Interviewer: How does a nanobody grip a surface where greasy side chains lie among charged ones? That is the problem on this bacterial nucleotidyltransferase domain-containing protein.

The target sequence is MIKKNENPSNGLSQDDKESIVRILLEQKTIEKILLFGSRARKDYKSTSDIDIAIVDAQWTDRDINLAKDALEEKIKTPLKIDLVNYHGLKNERLKQHILGDGQVLYDSRKNP

The starting nanobody is QVQLQESGGGLVQPGGSLRLSCAASGSISSIISMGWYRQTPGNQRELVATITSRGRTNYADSLKGRFTISRENAENTVYLQMNSLKPEDTAIYYCKYLLFGSSGRPESYWGQGTQVTVSS

Predicted structure:
């Protein structure tokens, strides 16, 4: 797909953002989806991975694996998408960076 | 645009059953998920059950298998079967549709709510 209107704060096209969010929400309800890593810190390259965290206490490792499979099957971007379960992470420094630096891609509470 | 109509609420004795329905009409675009939430006075709406366009269901832990969510694809309708009702289930029940609209963002639509009262 042709790149369109990349968000200058993270380099993610609107089409890619919409596809990621839609594919993930079609797997299971989600409280919040965060972009993290180099794209969220604004120190990315055009080839940088897309790092996504699912923030929802009801998500399991199986849910993450199914969602990874769905992304791999349906997403059109050639970039690697890394998907993590926020509540399943053991690395407290990473958890703090995700919450502190993360950019919100979807928040269920914004449209209660 | 999109209108949601809930039905099926009412007064029921403890241990009884009710079946809620929520039909969507209007310009129904890409449905992401549908669900039921409930609210008591002074509290935030809480999740009861959801079903995604892929058919996956999710329930609040507190229900312990007493409620079942289902959908009728051809009619854009979602149902909540509520069995073994308890007084603590007394609430206004709202249906919610999550659609992927023309804005390119998920958009929530809510029904007006239907009262469920469980009392002897």
């Amino acid at each position: 797909m042709i790149k369109k209107n990349e968000n200058p704060s993270n380099g993610l096209s609107q089409d890619d953002k919409e596809s990621i969010v839609r594919i993930l929400l079609e797997q299971k309800t989600i409280e919040k989806i965060l972009l993290f890593g180099s794209r969220a810190r604004k120190d990315y390259k055009s080839t940088s991975d897309i790092d996504i965290a699912i923030v929802d206490a009801q998500w399991t490792d199986r849910d993450i694996n199914l969602a990874k499979d769905a992304l791999e099957e349906k997403i059109k971007t050639p970039l690697k998408i890394d998907l993590v379960n926020y509540h399943g992470l053991k690395n407290e420094r990473l958890k703090q960076h995700i919450l502190g630096d993360g950019q919100v891609l979807y928040d269920s509470r914004k449209n209660p | 645009q999109v209108q949601l109509q809930e039905s099926g609420g009412g007064l029921v004795q403890p241990g009884g059953s009710l079946r809620l329905s929520c039909a969507a009409s209007g310009s129904i675009s890409s449905i992401i998920s549908m669900g039921w939430y409930r609210q008591t006075p002074g509290n935030q709406r809480e999740l009861v059950a959801t079903i995604t366009s892929r058919g996956r269901t999710n329930y609040a832990d507190s229900l312990k298998g007493r409620f079942t969510i289902s959908r009728e694809n051809a009619e854009n309708t979602v149902y909540l079967q509520m069995n073994s009702l308890k007084p603590e289930d007394t609430a206004i029940y709202y249906c919610k549709y999550l659609l992927f609209g023309s804005s390119g963002r998920p958009e929530s639509y809510w029904g007006q709510g239907t009262q469920v009262t469980v009392s002897s």

Designer: It has to cover hydrophobic groups without stranding charges. Binder CDR1 meets the target's helical Arg22, Leu25 and Glu26, CDR2 meets Glu26 and the following loop, and CDR3 spans that helix and the strand residue Tyr106. Numbering is sequential along each chain, not an antibody scheme. All structures and outcomes here are predictions, without experimental support.

Interviewer: In the first trial, is predicted binding lower or higher after the binder edits p.Ser30Gly, p.Ser53Asp and p.Ser108Arg?

Designer: Far lower, with no reliable pose. Ser30 and Ser108 had hydrogen-bonded to the target's Arg22 and Asn111 backbone, respectively, and Asp53 would bring negative charge near its Glu26. No single edit can be blamed.

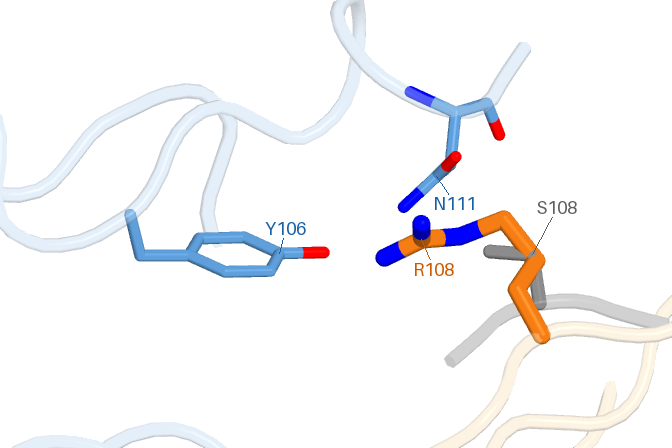
The p.Ser108Arg variant is overlaid on the earlier pose near target Tyr106 and Asn111, with the old side chain gray, the new orange and target residues blue. Throughout, dashed lines are the polar contacts of just the one model drawn; the description keeps to bonds found in a majority of the models.

Interviewer: Would p.Arg105Tyr be a predicted gain or loss?

Designer: A gain, and it becomes the running best. In CDR3, Arg105 had no stable contact. The tyrosine rests against target Tyr106 and hydrogen-bonds to the backbone of Asp107. That apparently outweighs the hydrogen bonds that binder Ser108 and Trp110 lose at the target's tail.

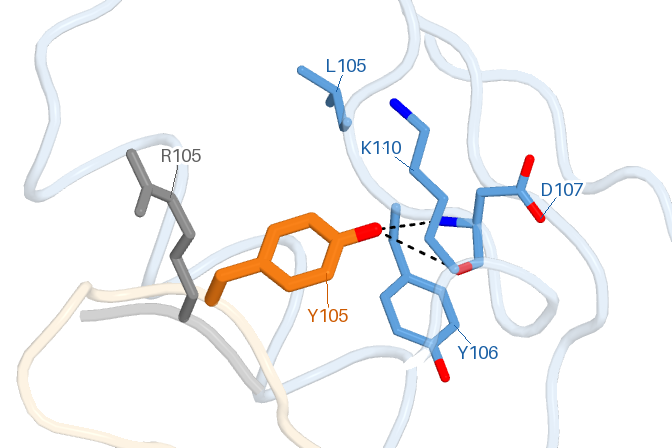
The edit p.Arg105Tyr appears with target Leu105, Tyr106, Asp107 and Lys110.

Interviewer: Is a variant with p.Ser53Asn, p.Leu98Tyr and p.Gly104Leu worth synthesizing for tighter binding?

Designer: No, it is predicted to bind far worse, and its placement is uncertain. Binder Leu98 had touched target Leu25, while Ser53 and Gly104 only grazed the helix. The larger replacements may crowd the interface.

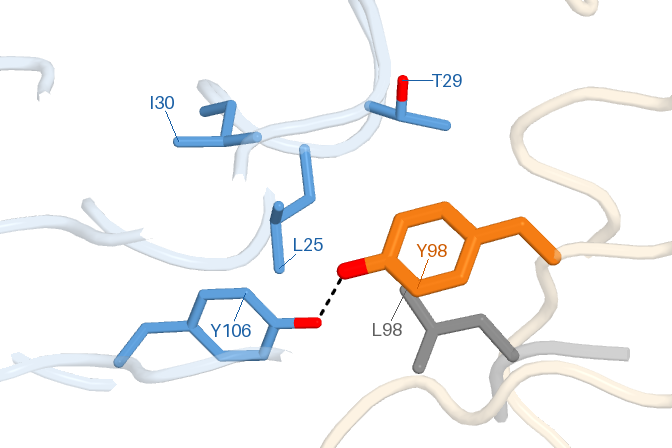
The edit p.Leu98Tyr appears with target Leu25, Thr29, Ile30 and Tyr106.

Interviewer: Do p.Arg54Gly, p.Leu99Asp and p.Tyr105Gly together gain affinity in the model?

Designer: No, predicted affinity falls. Binder position 54 lets go of target Glu26, and position 105 trades the strand for a faint touch on Glu18. Position 99 has no lasting contact either way. This trial cannot separate their effects.

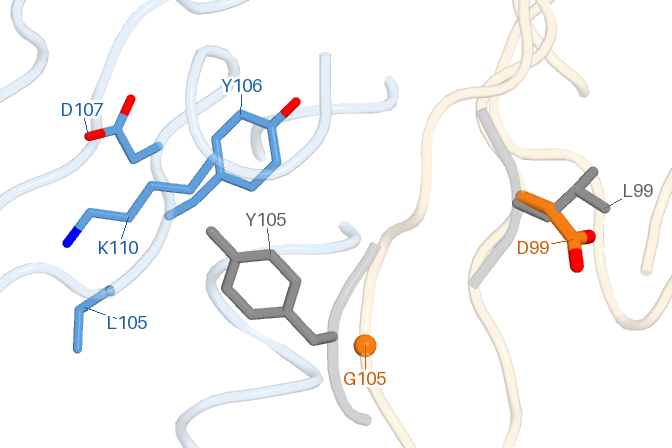
The edits p.Tyr105Gly and p.Leu99Asp appear with target Leu105, Tyr106, Asp107 and Lys110.

Interviewer: Is it true that p.Pro106Leu would leave predicted binding unaffected?

Designer: No, it drops sharply, and no convincing complex forms. Binder Pro106 nestles against target Val21, Leu25 and Tyr106. Leucine is hydrophobic too, so the proline's compact shape or its restraint on CDR3 probably matters.

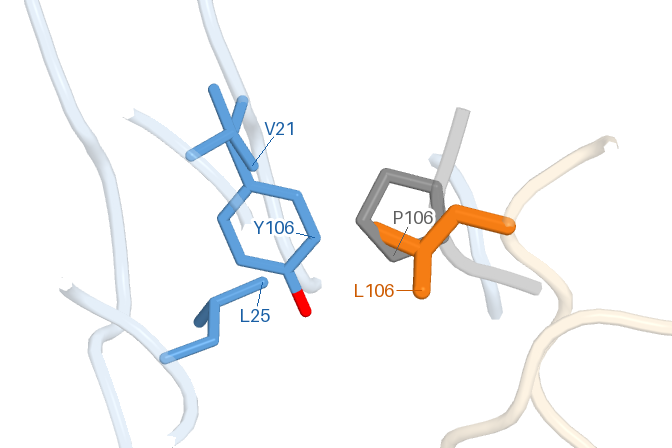
The edit p.Pro106Leu appears with target Val21, Leu25 and Tyr106.

Interviewer: Does p.Ser108Leu show enhanced computed affinity over the running best?

Designer: No, greatly diminished, without a dependable pose. Binder Ser108 only brushes target Asn111 and Pro112, so its contacts don't explain the size of the loss.

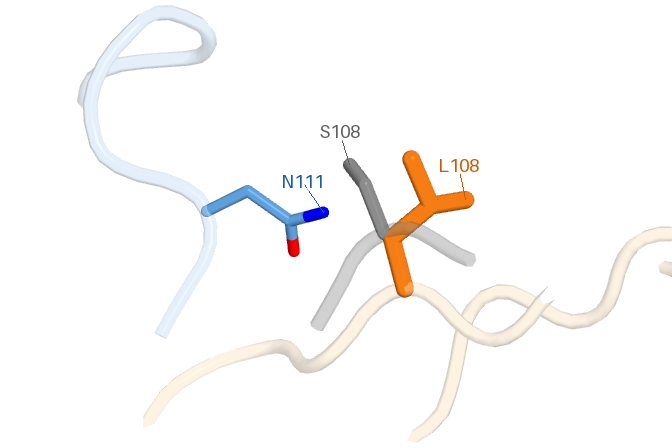
The edit p.Ser108Leu appears with target Asn111.

Interviewer: Is modelled binding lower or higher after p.Tyr105Gly alone?

Designer: Lower. Glycine keeps neither the packing against target Tyr106 nor the bond to the Asp107 backbone. This trial isolates the tyrosine's value, and suggests its removal contributed to the earlier triple variant's loss.

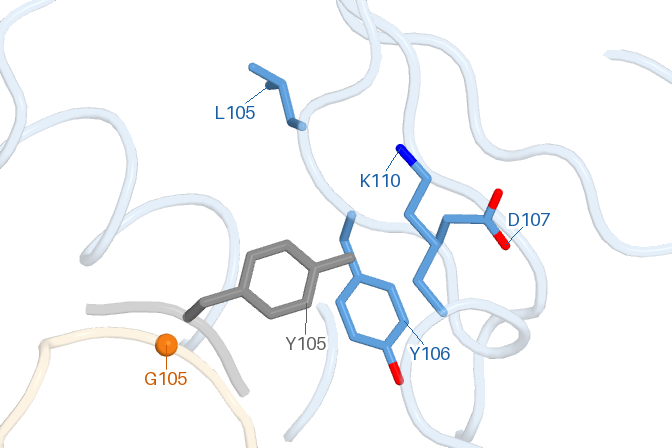
The edit p.Tyr105Gly appears with target Leu105, Tyr106, Asp107 and Lys110.

Interviewer: Would p.Thr50Ser be a gain or a loss in the predictions?

Designer: Neither, so the running best stands. Without its methyl group, this CDR2 residue scarcely reaches target Thr29, while binder Arg56 gains a hydrogen bond to Gln27. The lost packing seems minor or compensated.

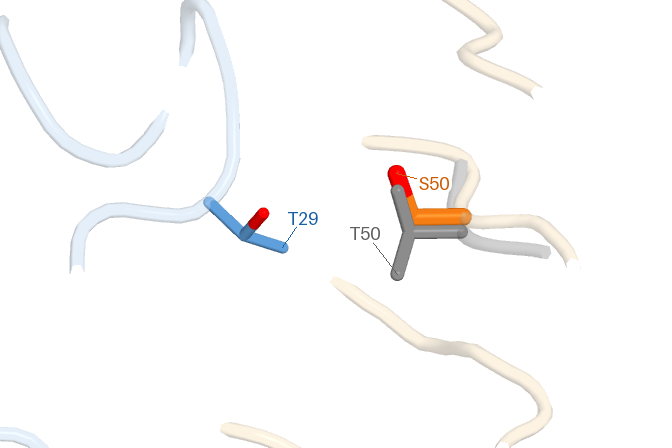
The edit p.Thr50Ser appears with target Thr29.

Interviewer: Is p.Ser30Trp worth making if I want tighter binding?

Designer: No, it is expected to bind worse. In CDR1, the serine hydrogen-bonds to target Arg22, whereas tryptophan only leans on it. The added surface seems a poor substitute for that polar contact.

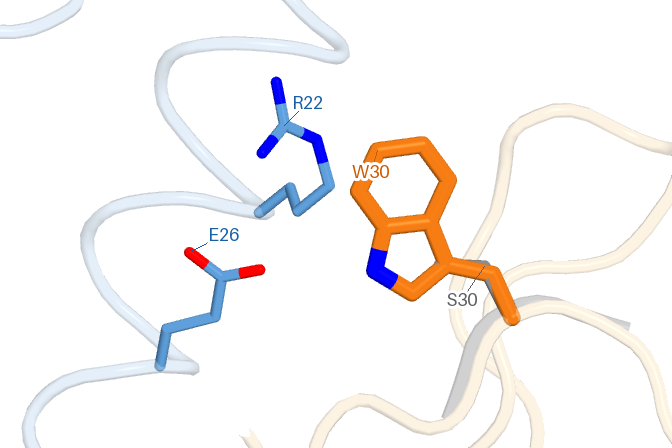
The edit p.Ser30Trp appears with target Arg22 and Glu26.

Interviewer: Is p.Pro106Ile a predicted gain-of-affinity edit?

Designer: No, it cuts modelled affinity severely. Isoleucine keeps target Tyr106 but loses Val21 and Leu25, and the neighbouring binder Tyr105 loses its hold on the strand. With the leucine result, this suggests proline also positions its neighbour.

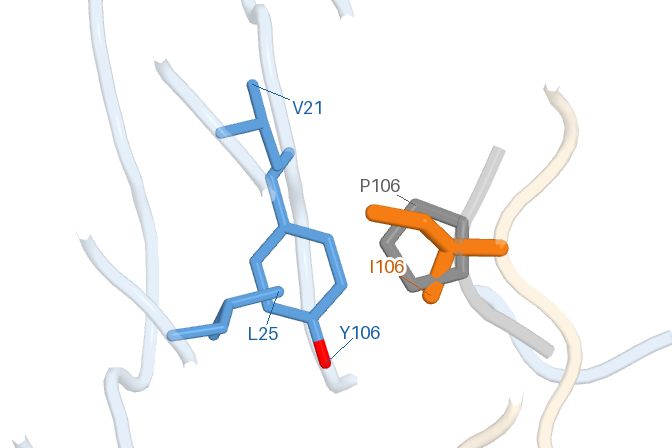
The edit p.Pro106Ile appears with target Val21, Leu25 and Tyr106.

Interviewer: Would p.Phe100Tyr leave computed binding unaffected?

Designer: No, it would drop. In CDR3, Phe100 lies against target Glu18 and Arg22. Tyrosine adds hydrogen bonds to Arg22 and Glu26 but leaves Glu18, and binder Ser30 loses its own bond to Arg22. The new hydroxyl may be competing with an existing interaction.

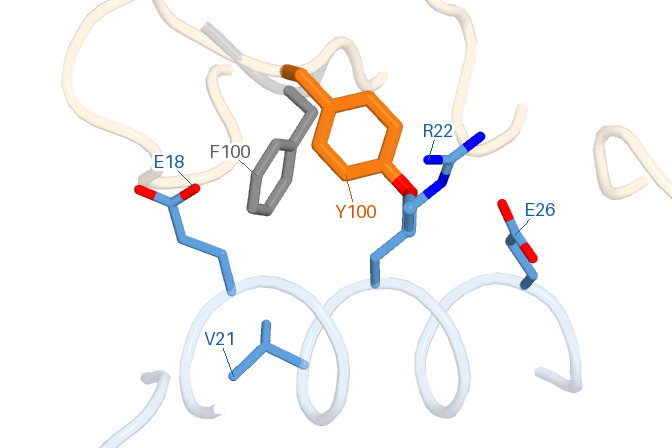
The edit p.Phe100Tyr appears with target Glu18, Val21, Arg22 and Glu26.

Interviewer: Does p.Asn58Asp enhance predicted affinity over the running best?

Designer: No, it is comparable and isn't kept. In CDR2, Asn58 packs against target Lys28. Aspartate might be expected to pair with that lysine, yet it hardly touches it and forms no salt bridge.

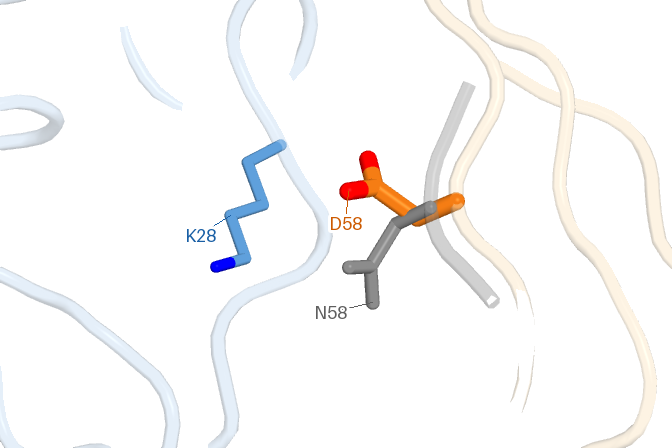
The edit p.Asn58Asp appears with target Lys28.

Interviewer: Is predicted binding lower or higher after p.Ile32Thr?

Designer: Much lower. Both CDR1 side chains contact target Leu25 and Glu26, so the contacts alone don't explain it. Plausibly the smaller, polar threonine covers the leucine less well and buries a hydroxyl without a partner.

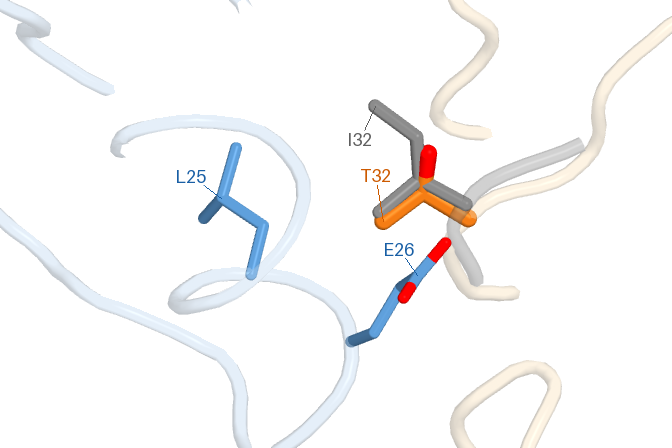
The edit p.Ile32Thr appears with target Leu25 and Glu26.

Interviewer: Would p.Asn58Arg be a modelled gain or loss?

Designer: A loss. The arginine leaves target Lys28, hydrogen-bonds to Thr29 and reaches the target's Gln58. CDR3 gains some contacts, but binder Ile32 slips off Glu26 and Leu98 off Leu25. The long side chain may shift the binder on the helix.

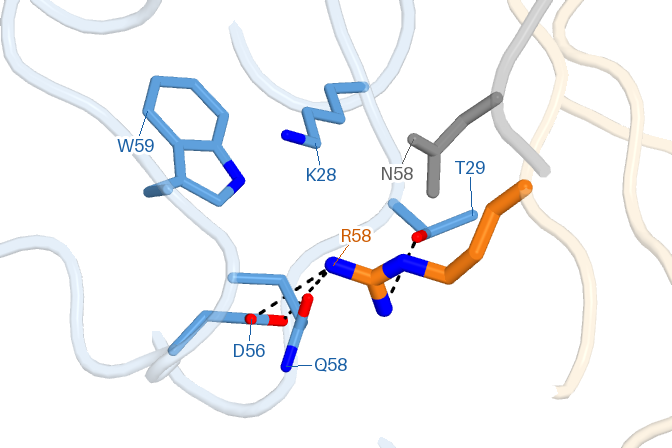
The edit p.Asn58Arg appears with target Lys28, Thr29, Asp56, Gln58 and Trp59.

Interviewer: Is p.Thr52Leu worth synthesizing for a tighter binder?

Designer: No, predicted binding is far worse, with no trustworthy pose. In CDR2, Thr52 sits against target Glu26 and hydrogen-bonds to its backbone. Leucine lacks the hydroxyl and is probably too bulky for so close an approach.

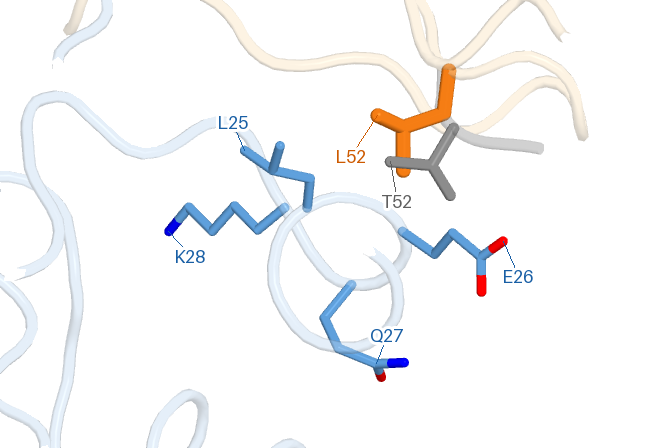
The edit p.Thr52Leu appears with target Leu25, Glu26, Gln27 and Lys28.

Interviewer: Is p.Arg54Ile a gain-of-affinity edit in the model?

Designer: Yes, predicted affinity improves greatly, making this the running best. In CDR2, Arg54 lay against target Glu26 but held its positive charge near Lys74. Isoleucine keeps the packing and presumably relieves the repulsion. Glycine also removed the charge earlier, but lost the packing and came with other edits.

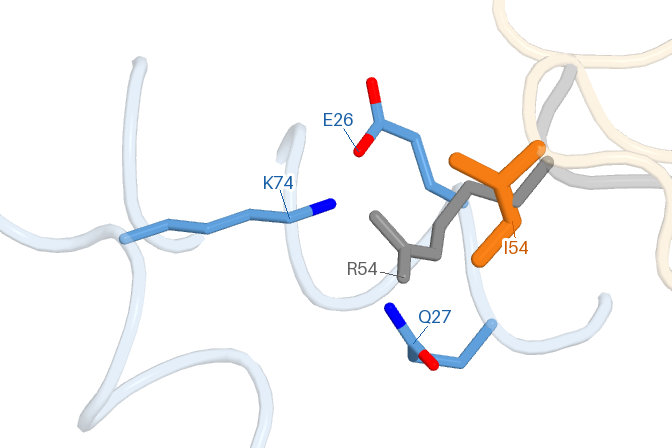
The edit p.Arg54Ile appears with target Glu26, Gln27 and Lys74.

Interviewer: Would p.Asn58Gln, p.Leu99Lys and p.Phe100Met together leave predicted binding unaffected?

Designer: No, it rises, and all three are carried forward. Binder Gln58 keeps target Lys28, adds packing against Thr29, and hydrogen-bonds to that threonine's side chain and backbone. Met100 retains Arg22 but not Glu18, and position 99 still makes no stable contact. Binder Ser53 gains a bond to Glu26, while Leu98 leaves Leu25. The glutamine is a tempting explanation, but no variant isolates it.

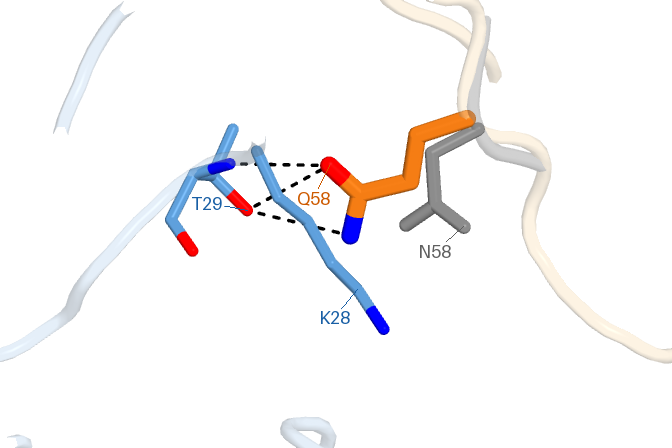
The edit p.Asn58Gln appears with target Lys28 and Thr29.

Interviewer: Which design is best overall?

Designer: That one, carrying p.Arg54Ile, p.Asn58Gln, p.Leu99Lys, p.Phe100Met and p.Arg105Tyr. Its interface is modelled with confidence, and it is predicted to bind far better than the start.

Its sequence is QVQLQESGGGLVQPGGSLRLSCAASGSISSIISMGWYRQTPGNQRELVATITSIGRTQYADSLKGRFTISRENAENTVYLQMNSLKPEDTAIYYCKYLKMGSSGYPESYWGQGTQVTVSS

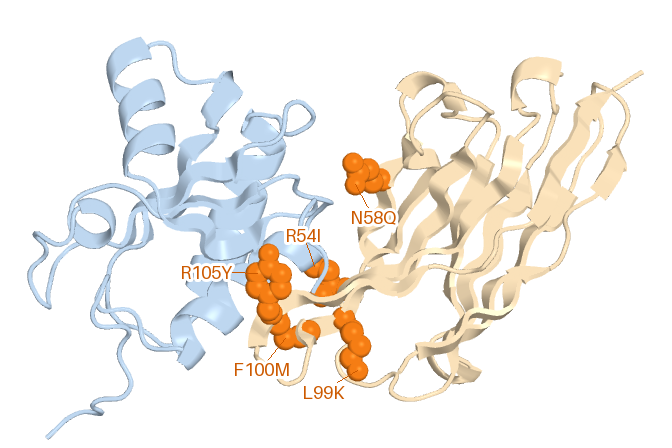
The final complex shows the target in pale blue, the binder in pale orange and the changed side chains as orange spheres.

Interviewer: So what does this target want from a binder?

Designer: The predictions favor hydrophobic cover of the right shape on the target's helix: binder Ile32 over Leu25 and Glu26, and Pro106 against Val21, Leu25 and the strand's Tyr106. Next to the proline, they favor tyrosine at 105, which both packs against the strand and bonds to its backbone.

In CDR2, they favor the small hydroxyl side chain of Thr52 at target Glu26, and an uncharged, hydrophobic residue at 54, near Lys74. Binder position 58 accommodates an amide beside target Lys28 and Thr29, and position 100 a nonpolar side chain against Arg22, though glutamine and methionine there are supported only in combination.

They argue against replacing Pro106, putting threonine at 32 or tyrosine at 100, using arginine at 54 or 58, and adding bulk at 30, 52 or 108. New contacts seem to help most when the central packing survives.